# Tuning a nanobody against a DUF2750 domain-containing protein

The target, a DUF2750 domain-containing protein or one domain of it: MSTVEIEVANFYREVAQTQTIWSIKDDVGFPAPIGGKGKRAMPFWSSKARAAEEIANVPSFKGFEPVAIAWDVFTQQMLPGMERDGLLAGVNWSSITAVSVDVTPSELKASVEQAVQQ

The starting binder, a nanobody of 124 residues: QVQLVESGGGLVQAGGSLRLSCAASERLIFMNRRGWFRQAPGKEREFVAAIRWNGDGTDYADSVKGRFTISRDNNKNTISLQMNSLKPEDTAVYYCAARFFSGSDSSESNWSHWGQGTQVTVSS

The site combined target loops (Asp26 to Ala32, Arg40, Phe64, Leu87), strand residues (including Met42 and Ile69) and a helical surface (Val73 to Asp85). The nanobody reached it through its three binding loops, CDR1, CDR2 and CDR3. Numbering is sequential along each chain, with no antibody scheme applied. Both chains have a Phe30.

All structures and binding effects here are model predictions, not experimental findings. Each step changed the binder and was compared with the working design, the best one up to that point.

## 1. Positions 109 and 110

Ser109→Arg/Asn110→Leu, in CDR3, was predicted to destabilize the complex greatly. Both original residues had hydrogen-bonded to target Arg40, Ser109 through its backbone, and the variant could not be placed reliably. Charge repulsion from the new arginine and leucine's lack of a polar side chain were both plausible causes.

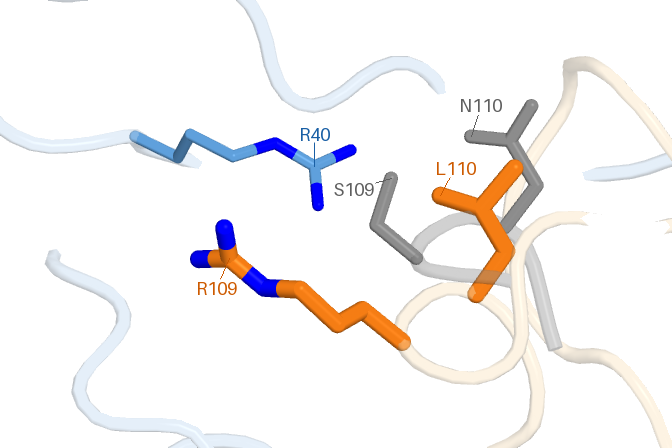
Ser109→Arg/Asn110→Leu near target Arg40, with old side chains gray, new ones orange and target residues blue. Dashes in these pictures mark polar contacts in a single prediction; some don't hold up in repeat predictions, and the text doesn't count them.

## 2. Positions 99 and 101

Arg99→Asn/Phe101→Val, also in CDR3, brought a large predicted destabilization. Arg99 had only grazed target Val28, whereas Phe101 had rested against target Ala32, Met42 and Leu87. No dependable binding geometry emerged. Valine may have been too short to cover that hydrophobic patch, although Asn99 could also have contributed.

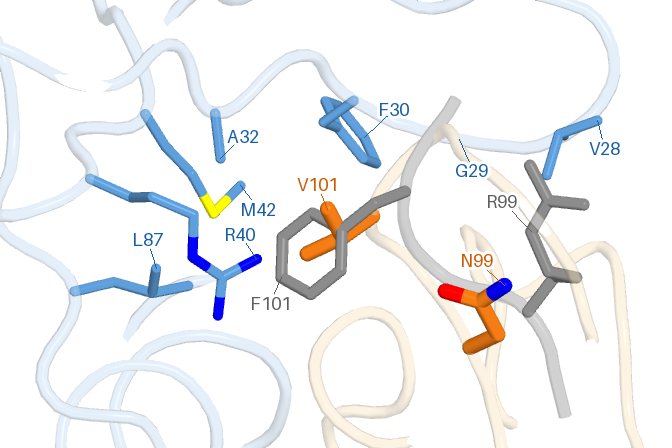
Arg99→Asn/Phe101→Val with target Val28, Ala32, Met42 and Leu87.

## 3. Position 102

Ser102→Trp was predicted to destabilize the complex severely. This CDR3 serine had hydrogen-bonded to target Asp26, nestled against target Gly29 and Phe64, and formed a backbone-to-backbone hydrogen bond with target Phe30. The variant's placement was uncertain, probably because a bulky indole could not fit where a small hydroxyl had sat.

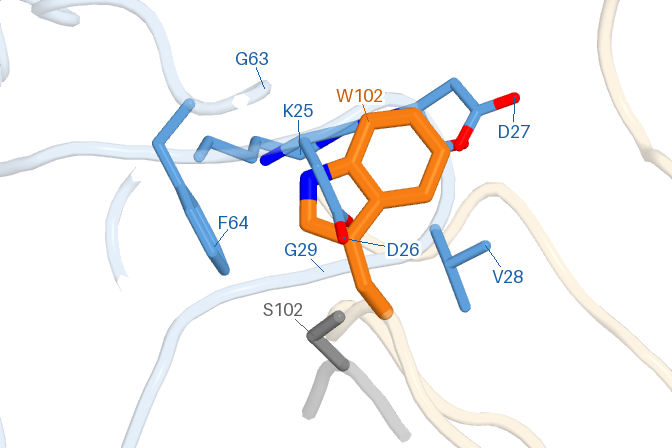
Ser102→Trp, laid onto the earlier design's pose, near target Asp26, Gly29 and Phe64.

## 4. Positions 99 and 100

With Arg99→Tyr/Phe100→Leu, predicted stability fell sharply. Binder Phe100 had paired its backbone with target Phe30 while its ring lay against that residue and target Met42 and Met78. The model found no convincing arrangement for the variant. Leucine is hydrophobic but lacks the ring's broad face, which may have mattered, though Tyr99 could not be excluded as a cause.

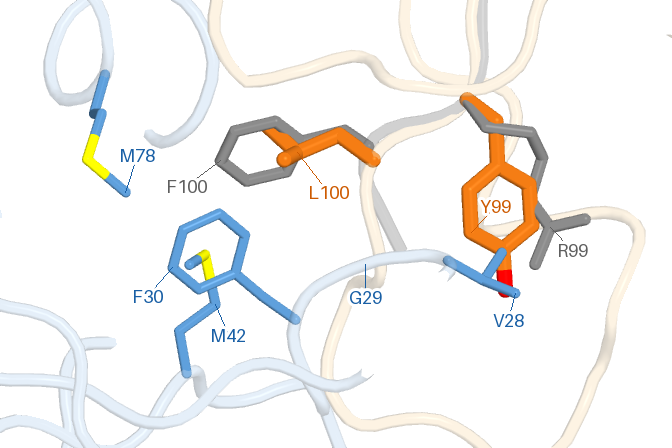
Arg99→Tyr/Phe100→Leu, overlaid on the earlier design's pose, with target Val28, Phe30, Met42 and Met78.

## 5. Positions 99 and 101

Arg99→Phe/Phe101→Arg was predicted to destabilize the complex strongly. The swap left the binder's position unresolved. Replacing the ring that had covered target Ala32, Met42 and Leu87 with a charged side chain seemed a poor chemical match, but its effect could not be separated from that of Phe99.

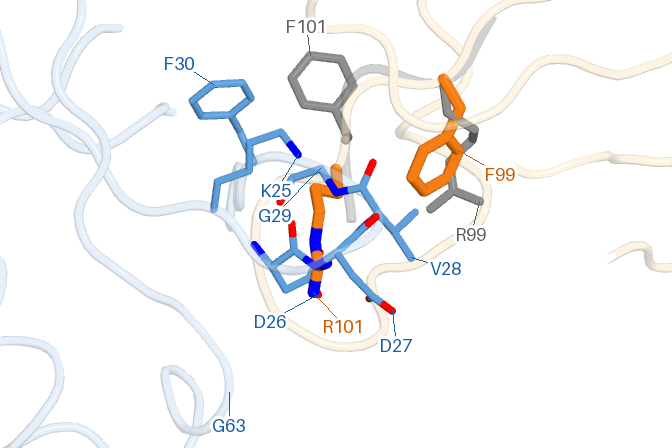
Arg99→Phe/Phe101→Arg, superimposed on the earlier design's pose, near target Asp26, Asp27, Val28 and Phe30.

## 6. Positions 30 and 112

For Phe30→Ile/Ser112→Arg, the prediction was a much less stable complex. Binder Phe30, in CDR1, had sat among target Phe30, Ile69, Val73 and Met78. Ser112, in CDR3, had made a backbone hydrogen bond to target Arg84. No trustworthy model of the complex resulted, perhaps because isoleucine underfilled the cluster or because the two arginines repelled each other.

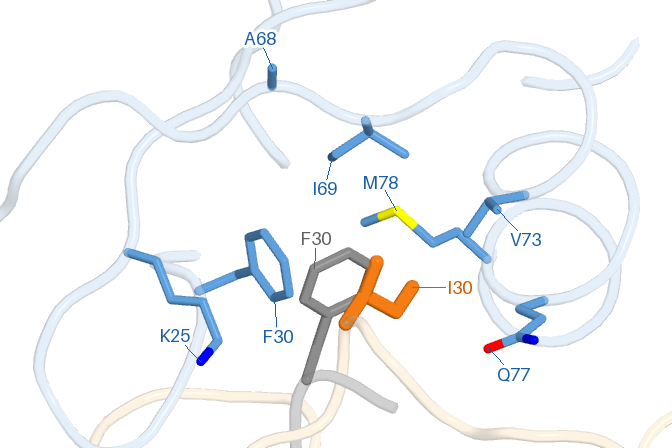
The binder's Phe30→Ile change among target Phe30, Ile69, Val73 and Met78.

## 7. Positions 30 and 33

Phe30→Gly/Arg33→Leu, both in CDR1, was predicted to destabilize the complex markedly. Glycine left no side chain to fill the target's hydrophobic cluster, and the binder could not be positioned with confidence. Arg33 had merely brushed target Val28, so the missing ring was the likelier cause, though it was not tested alone. The starting sequence remained the working design.

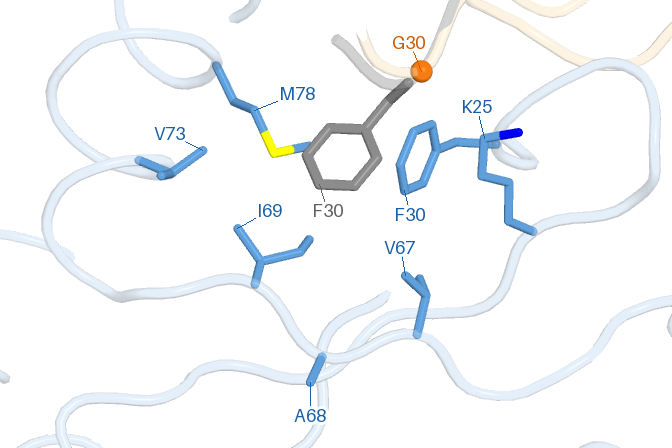
The binder's Phe30→Gly change beside target Phe30, Ile69, Val73 and Met78.

## 8. Position 101

Phe101→Tyr was predicted to stabilize the complex. The ring stayed against target Ala32 and Leu87, gave up target Met42, and now touched and hydrogen-bonded to target Asp85. Elsewhere, binder Arg99 settled against target Val28, while binder Asn110 lost its bond to target Arg40. Tyrosine apparently suited a hydrophobic patch with a carboxylate at its edge. This variant became the working design.

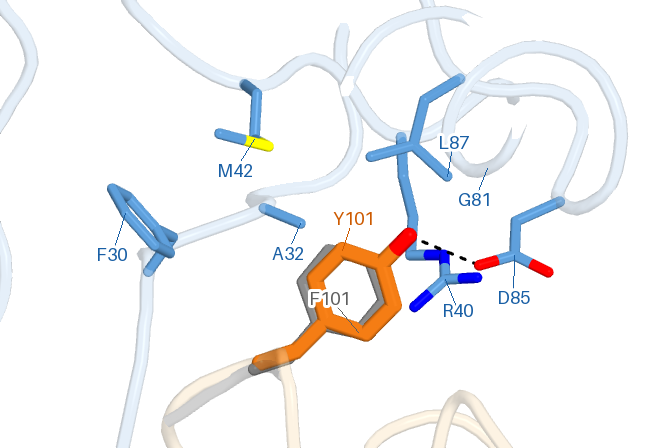
Phe101→Tyr with target Ala32, Met42, Asp85 and Leu87.

## 9. Position 52

A large predicted destabilization followed Arg52→Gly in CDR2. The arginine's contact and salt bridge with target Asp27 disappeared, and glycine made no lasting contact in their place. Binder Asn32 also lost its hydrogen bond to the Asp27 backbone. The cost may therefore have come partly from disturbing the neighboring CDR1 loop.

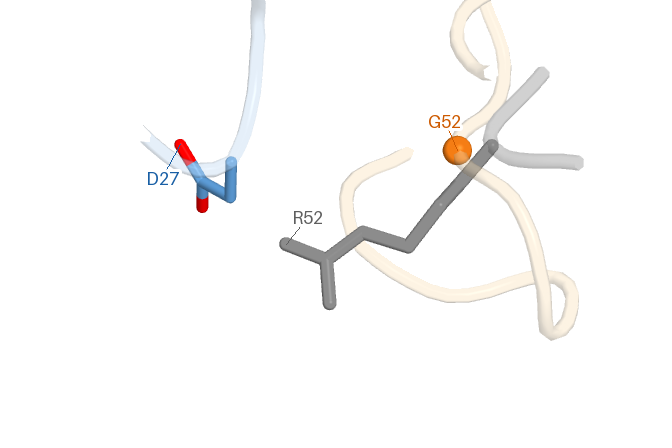
Arg52→Gly near target Asp27.

## 10. Position 99

Arg99→Gly was predicted to destabilize the complex. The contact with target Val28 vanished, binder Phe30 left target Met78, and binder Arg52 lost its salt bridge. Binder Arg27 and Ile29 gained backbone hydrogen bonds to target Gln77, and Ile29 reached target Val73, without compensating. Such scattered shifts suggested that Arg99 helped hold the loops in position.

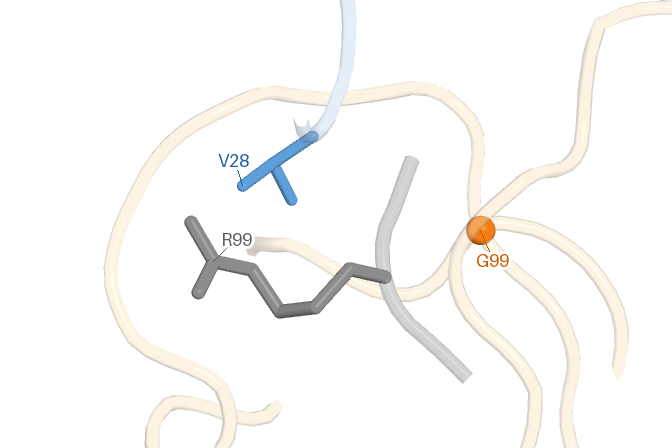
Arg99→Gly beside target Val28.

## 11. Positions 52 and 109

Arg52→Asn/Ser109→Asp was predicted to stabilize the complex. Asn52 made no persistent target contact, so the salt bridge to target Asp27 proved dispensable here. Unlike in step 9, however, binder Asn32 kept its bond to that residue.

Asp109 retained the backbone hydrogen bond to target Arg40. Its negative charge may have complemented that arginine, although no salt bridge appeared, and neither change could be credited alone. Both joined Tyr101 in the working design.

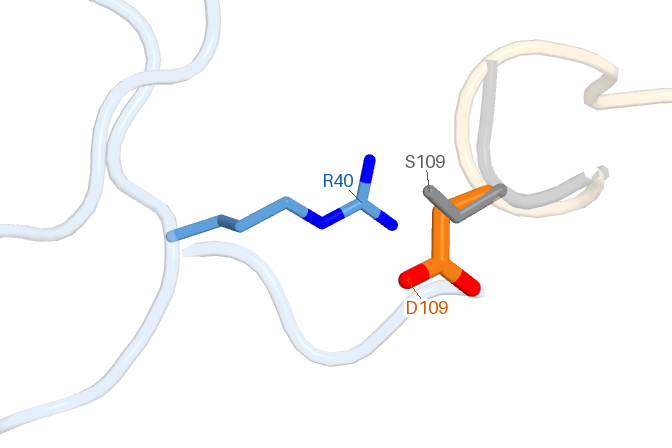
Ser109→Asp beside target Arg40.

## 12. Position 102

Ser102→Thr lowered the predicted stability of the complex. Threonine kept all of serine's interactions and added side-chain contact with target Phe30 and Pro31, so lost contacts could not explain the result. Taken with step 3, it suggested a tight space where even an extra methyl group was unwelcome.

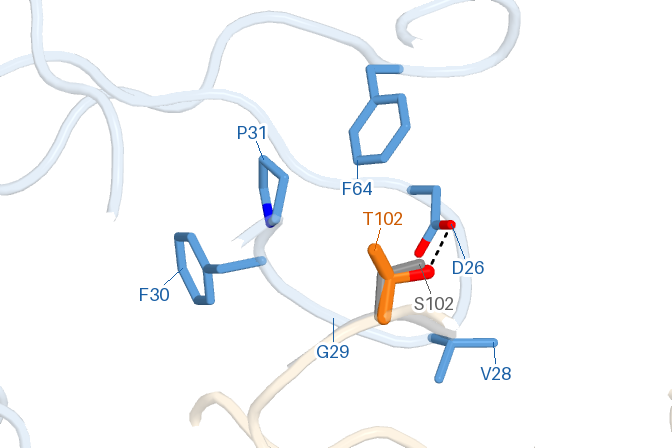
Ser102→Thr among target Asp26, Gly29, Phe30, Pro31 and Phe64.

## 13. Position 101

Tyr101→Phe was predicted to destabilize the complex substantially. Phenylalanine still touched target Ala32 and Leu87 and picked up target Arg40 and Met42, but lost both the contact and the hydrogen bond with target Asp85. Because only a hydroxyl had been removed, this supported the inference from step 8 that the bond was valuable.

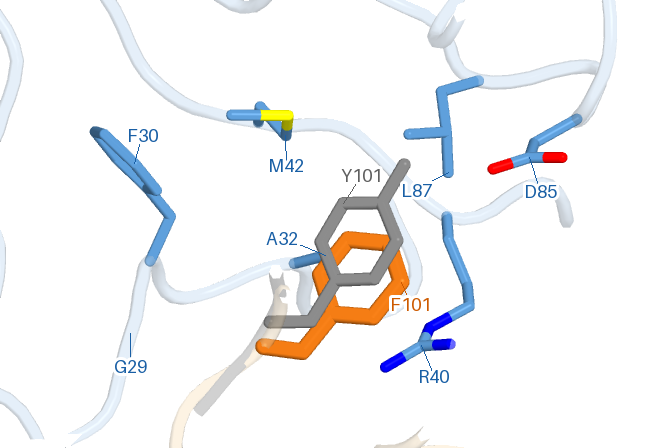
Tyr101→Phe with target Ala32, Arg40, Met42, Asp85 and Leu87.

## 14. Positions 101 and 102

Tyr101→Phe/Ser102→Asp gave a far less stable predicted complex. Besides removing the hydroxyl that had bonded to target Asp85, it introduced a carboxylate where serine had bonded to target Asp26. The binder could no longer be placed reliably. Since Phe101 alone had preserved a defined interface, Asp102 probably added harm through repulsion or crowding.

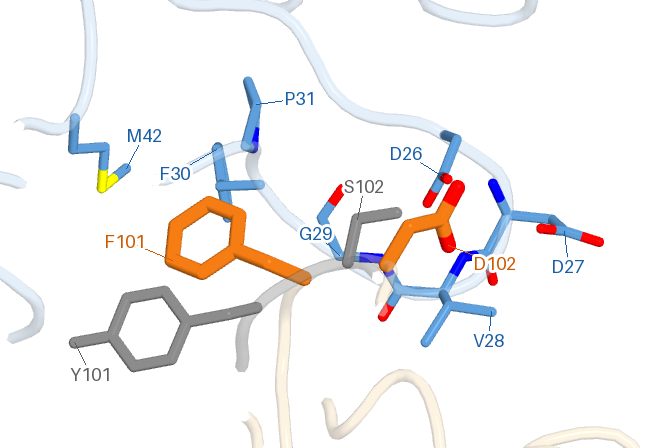
Tyr101→Phe/Ser102→Asp, laid onto the earlier design's pose, near target Asp26, Gly29, Phe30 and Met42.

## 15. Positions 100 and 109

Phe100→Tyr/Asp109→Gly was predicted to destabilize the complex heavily. Tyr100 kept the backbone pairing with target Phe30 and the contact with target Met78, and gained a hydrogen bond to the backbone of target Gln77. Its ring, however, no longer lay against target Phe30 or Met42. Gly109 still bonded to target Arg40 through its backbone. Poorer ring packing, the lost charge or a looser loop could each have contributed.

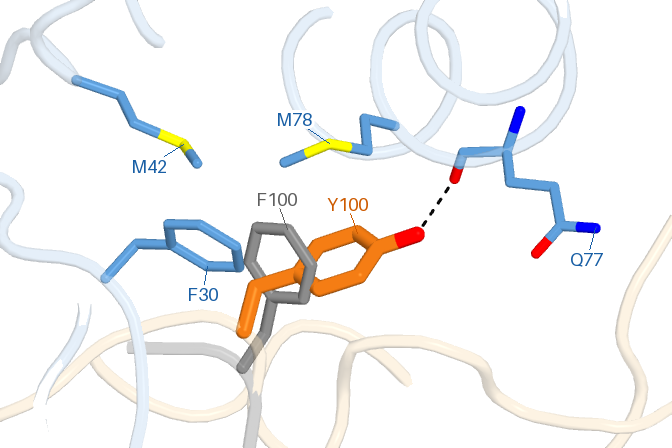
Phe100→Tyr with target Phe30, Met42, Gln77 and Met78.

## 16. Positions 30 and 100

Predicted stability dropped steeply with Phe30→Ile/Phe100→Trp. Binder Ile30 touched target Gln77 and Met78 but lost target Phe30, Ile69 and Val73. Trp100 kept its predecessor's contacts and added target Gly81, while binder Tyr101 gained contact with target Met42 and lost its packing against target Asp85. The underfilled cluster and a possible nudge from the larger ring were both credible explanations.

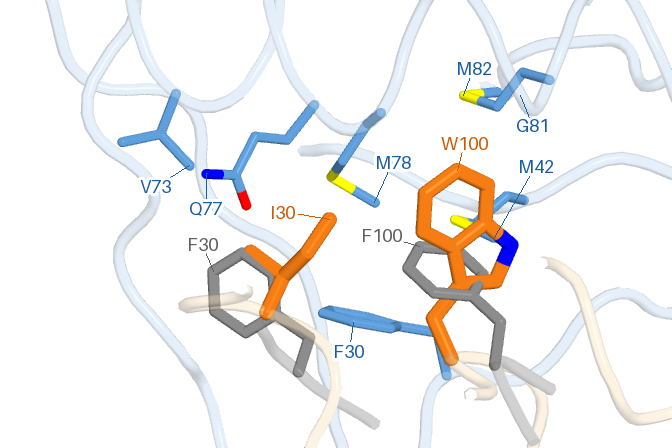
Phe30→Ile/Phe100→Trp with target Phe30, Met42, Val73, Gln77, Met78 and Gly81.

## 17. Positions 30 and 101

Phe30→Tyr/Tyr101→Gln was predicted to destabilize the complex greatly. No reliable structure emerged. Binder Tyr30 would have brought a hydroxyl into the nonpolar cluster around target Ile69 and Val73. Gln101 could still donate hydrogen bonds, but had no ring to lay against target Ala32 and Leu87. Either mismatch might have been enough.

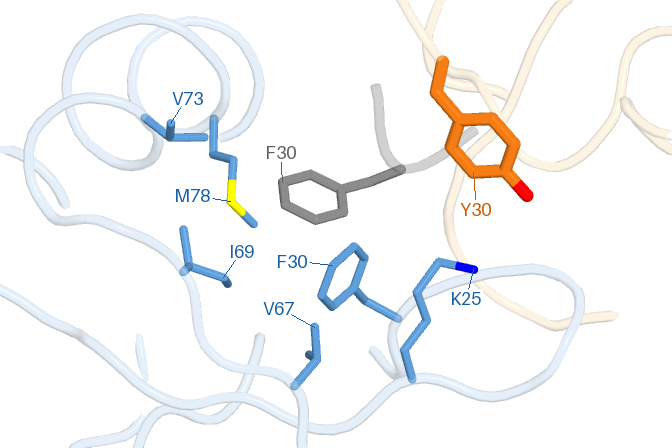
The binder's Phe30→Tyr change, overlaid on the earlier design's pose, among target Phe30, Ile69, Val73 and Met78.

## 18. Positions 29 and 112

Ile29→Val/Ser112→His produced a large predicted destabilization. In CDR1, Ile29 had only skimmed target Gln77, whereas Val29 rested against target Val73. His112 kept the backbone bond to target Arg84, touched target Gly81 and hydrogen-bonded to target Asp85. These added contacts did not explain the decline.

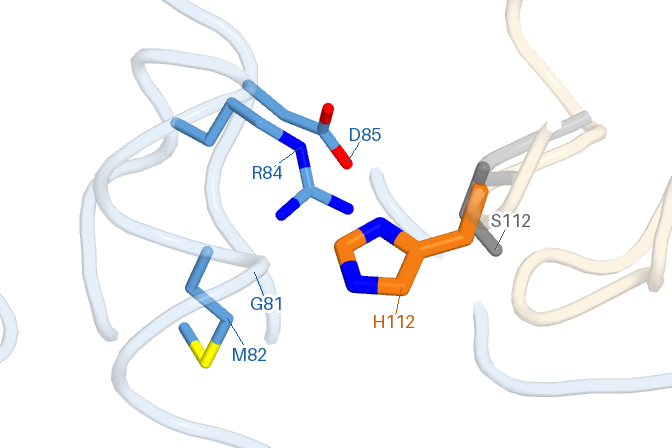
Ser112→His near target Gly81, Arg84 and Asp85.

## The resulting design

The best design came from step 11 and carried Arg52→Asn/Phe101→Tyr/Ser109→Asp. Its interface was modelled with confidence, and it was predicted to form a far more stable complex than the starting nanobody.

Its sequence: QVQLVESGGGLVQAGGSLRLSCAASERLIFMNRRGWFRQAPGKEREFVAAINWNGDGTDYADSVKGRFTISRDNNKNTISLQMNSLKPEDTAVYYCAARFYSGSDSSEDNWSHWGQGTQVTVSS

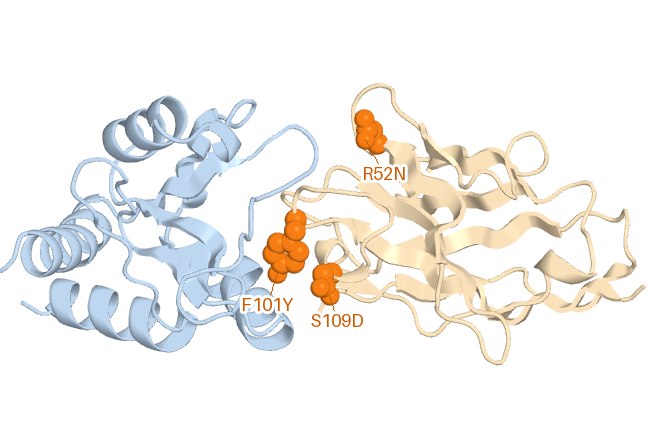
The whole final complex, with the target pale blue, the binder pale orange and side chains that differ from the start as orange spheres.

## What this target wants from a binder

The predictions favored a CDR3 built around Phe100, Tyr101 and Ser102, with the backbones of 100 and 102 bonded to target Phe30. Single changes gave the clearest evidence. Position 101 preferred a ring with a hydroxyl reaching target Asp85, position 102 a small hydroxyl side chain beside target Asp26, and position 99 arginine over glycine.

Phenylalanines at binder positions 30 and 100 covered the hydrophobic surface around target Phe30 and Met78. Every replacement fared poorly, though always alongside another change. At the edges, the favored design kept hydrogen bonds from binder Asn32, Asp109 and Ser112 to target Asp27, Arg40 and Arg84, respectively. With Asn52 and Asp109 together, it needed no salt bridge to target Asp27.

The predictions argued against bulk at binder position 102 and glycine at 52 or 99, and more tentatively against placing like charges beside target Asp26, Arg40 or Arg84. Extra contacts alone did not ensure better predicted binding, which seemed to depend more on matching each side chain's size and polarity to its surroundings.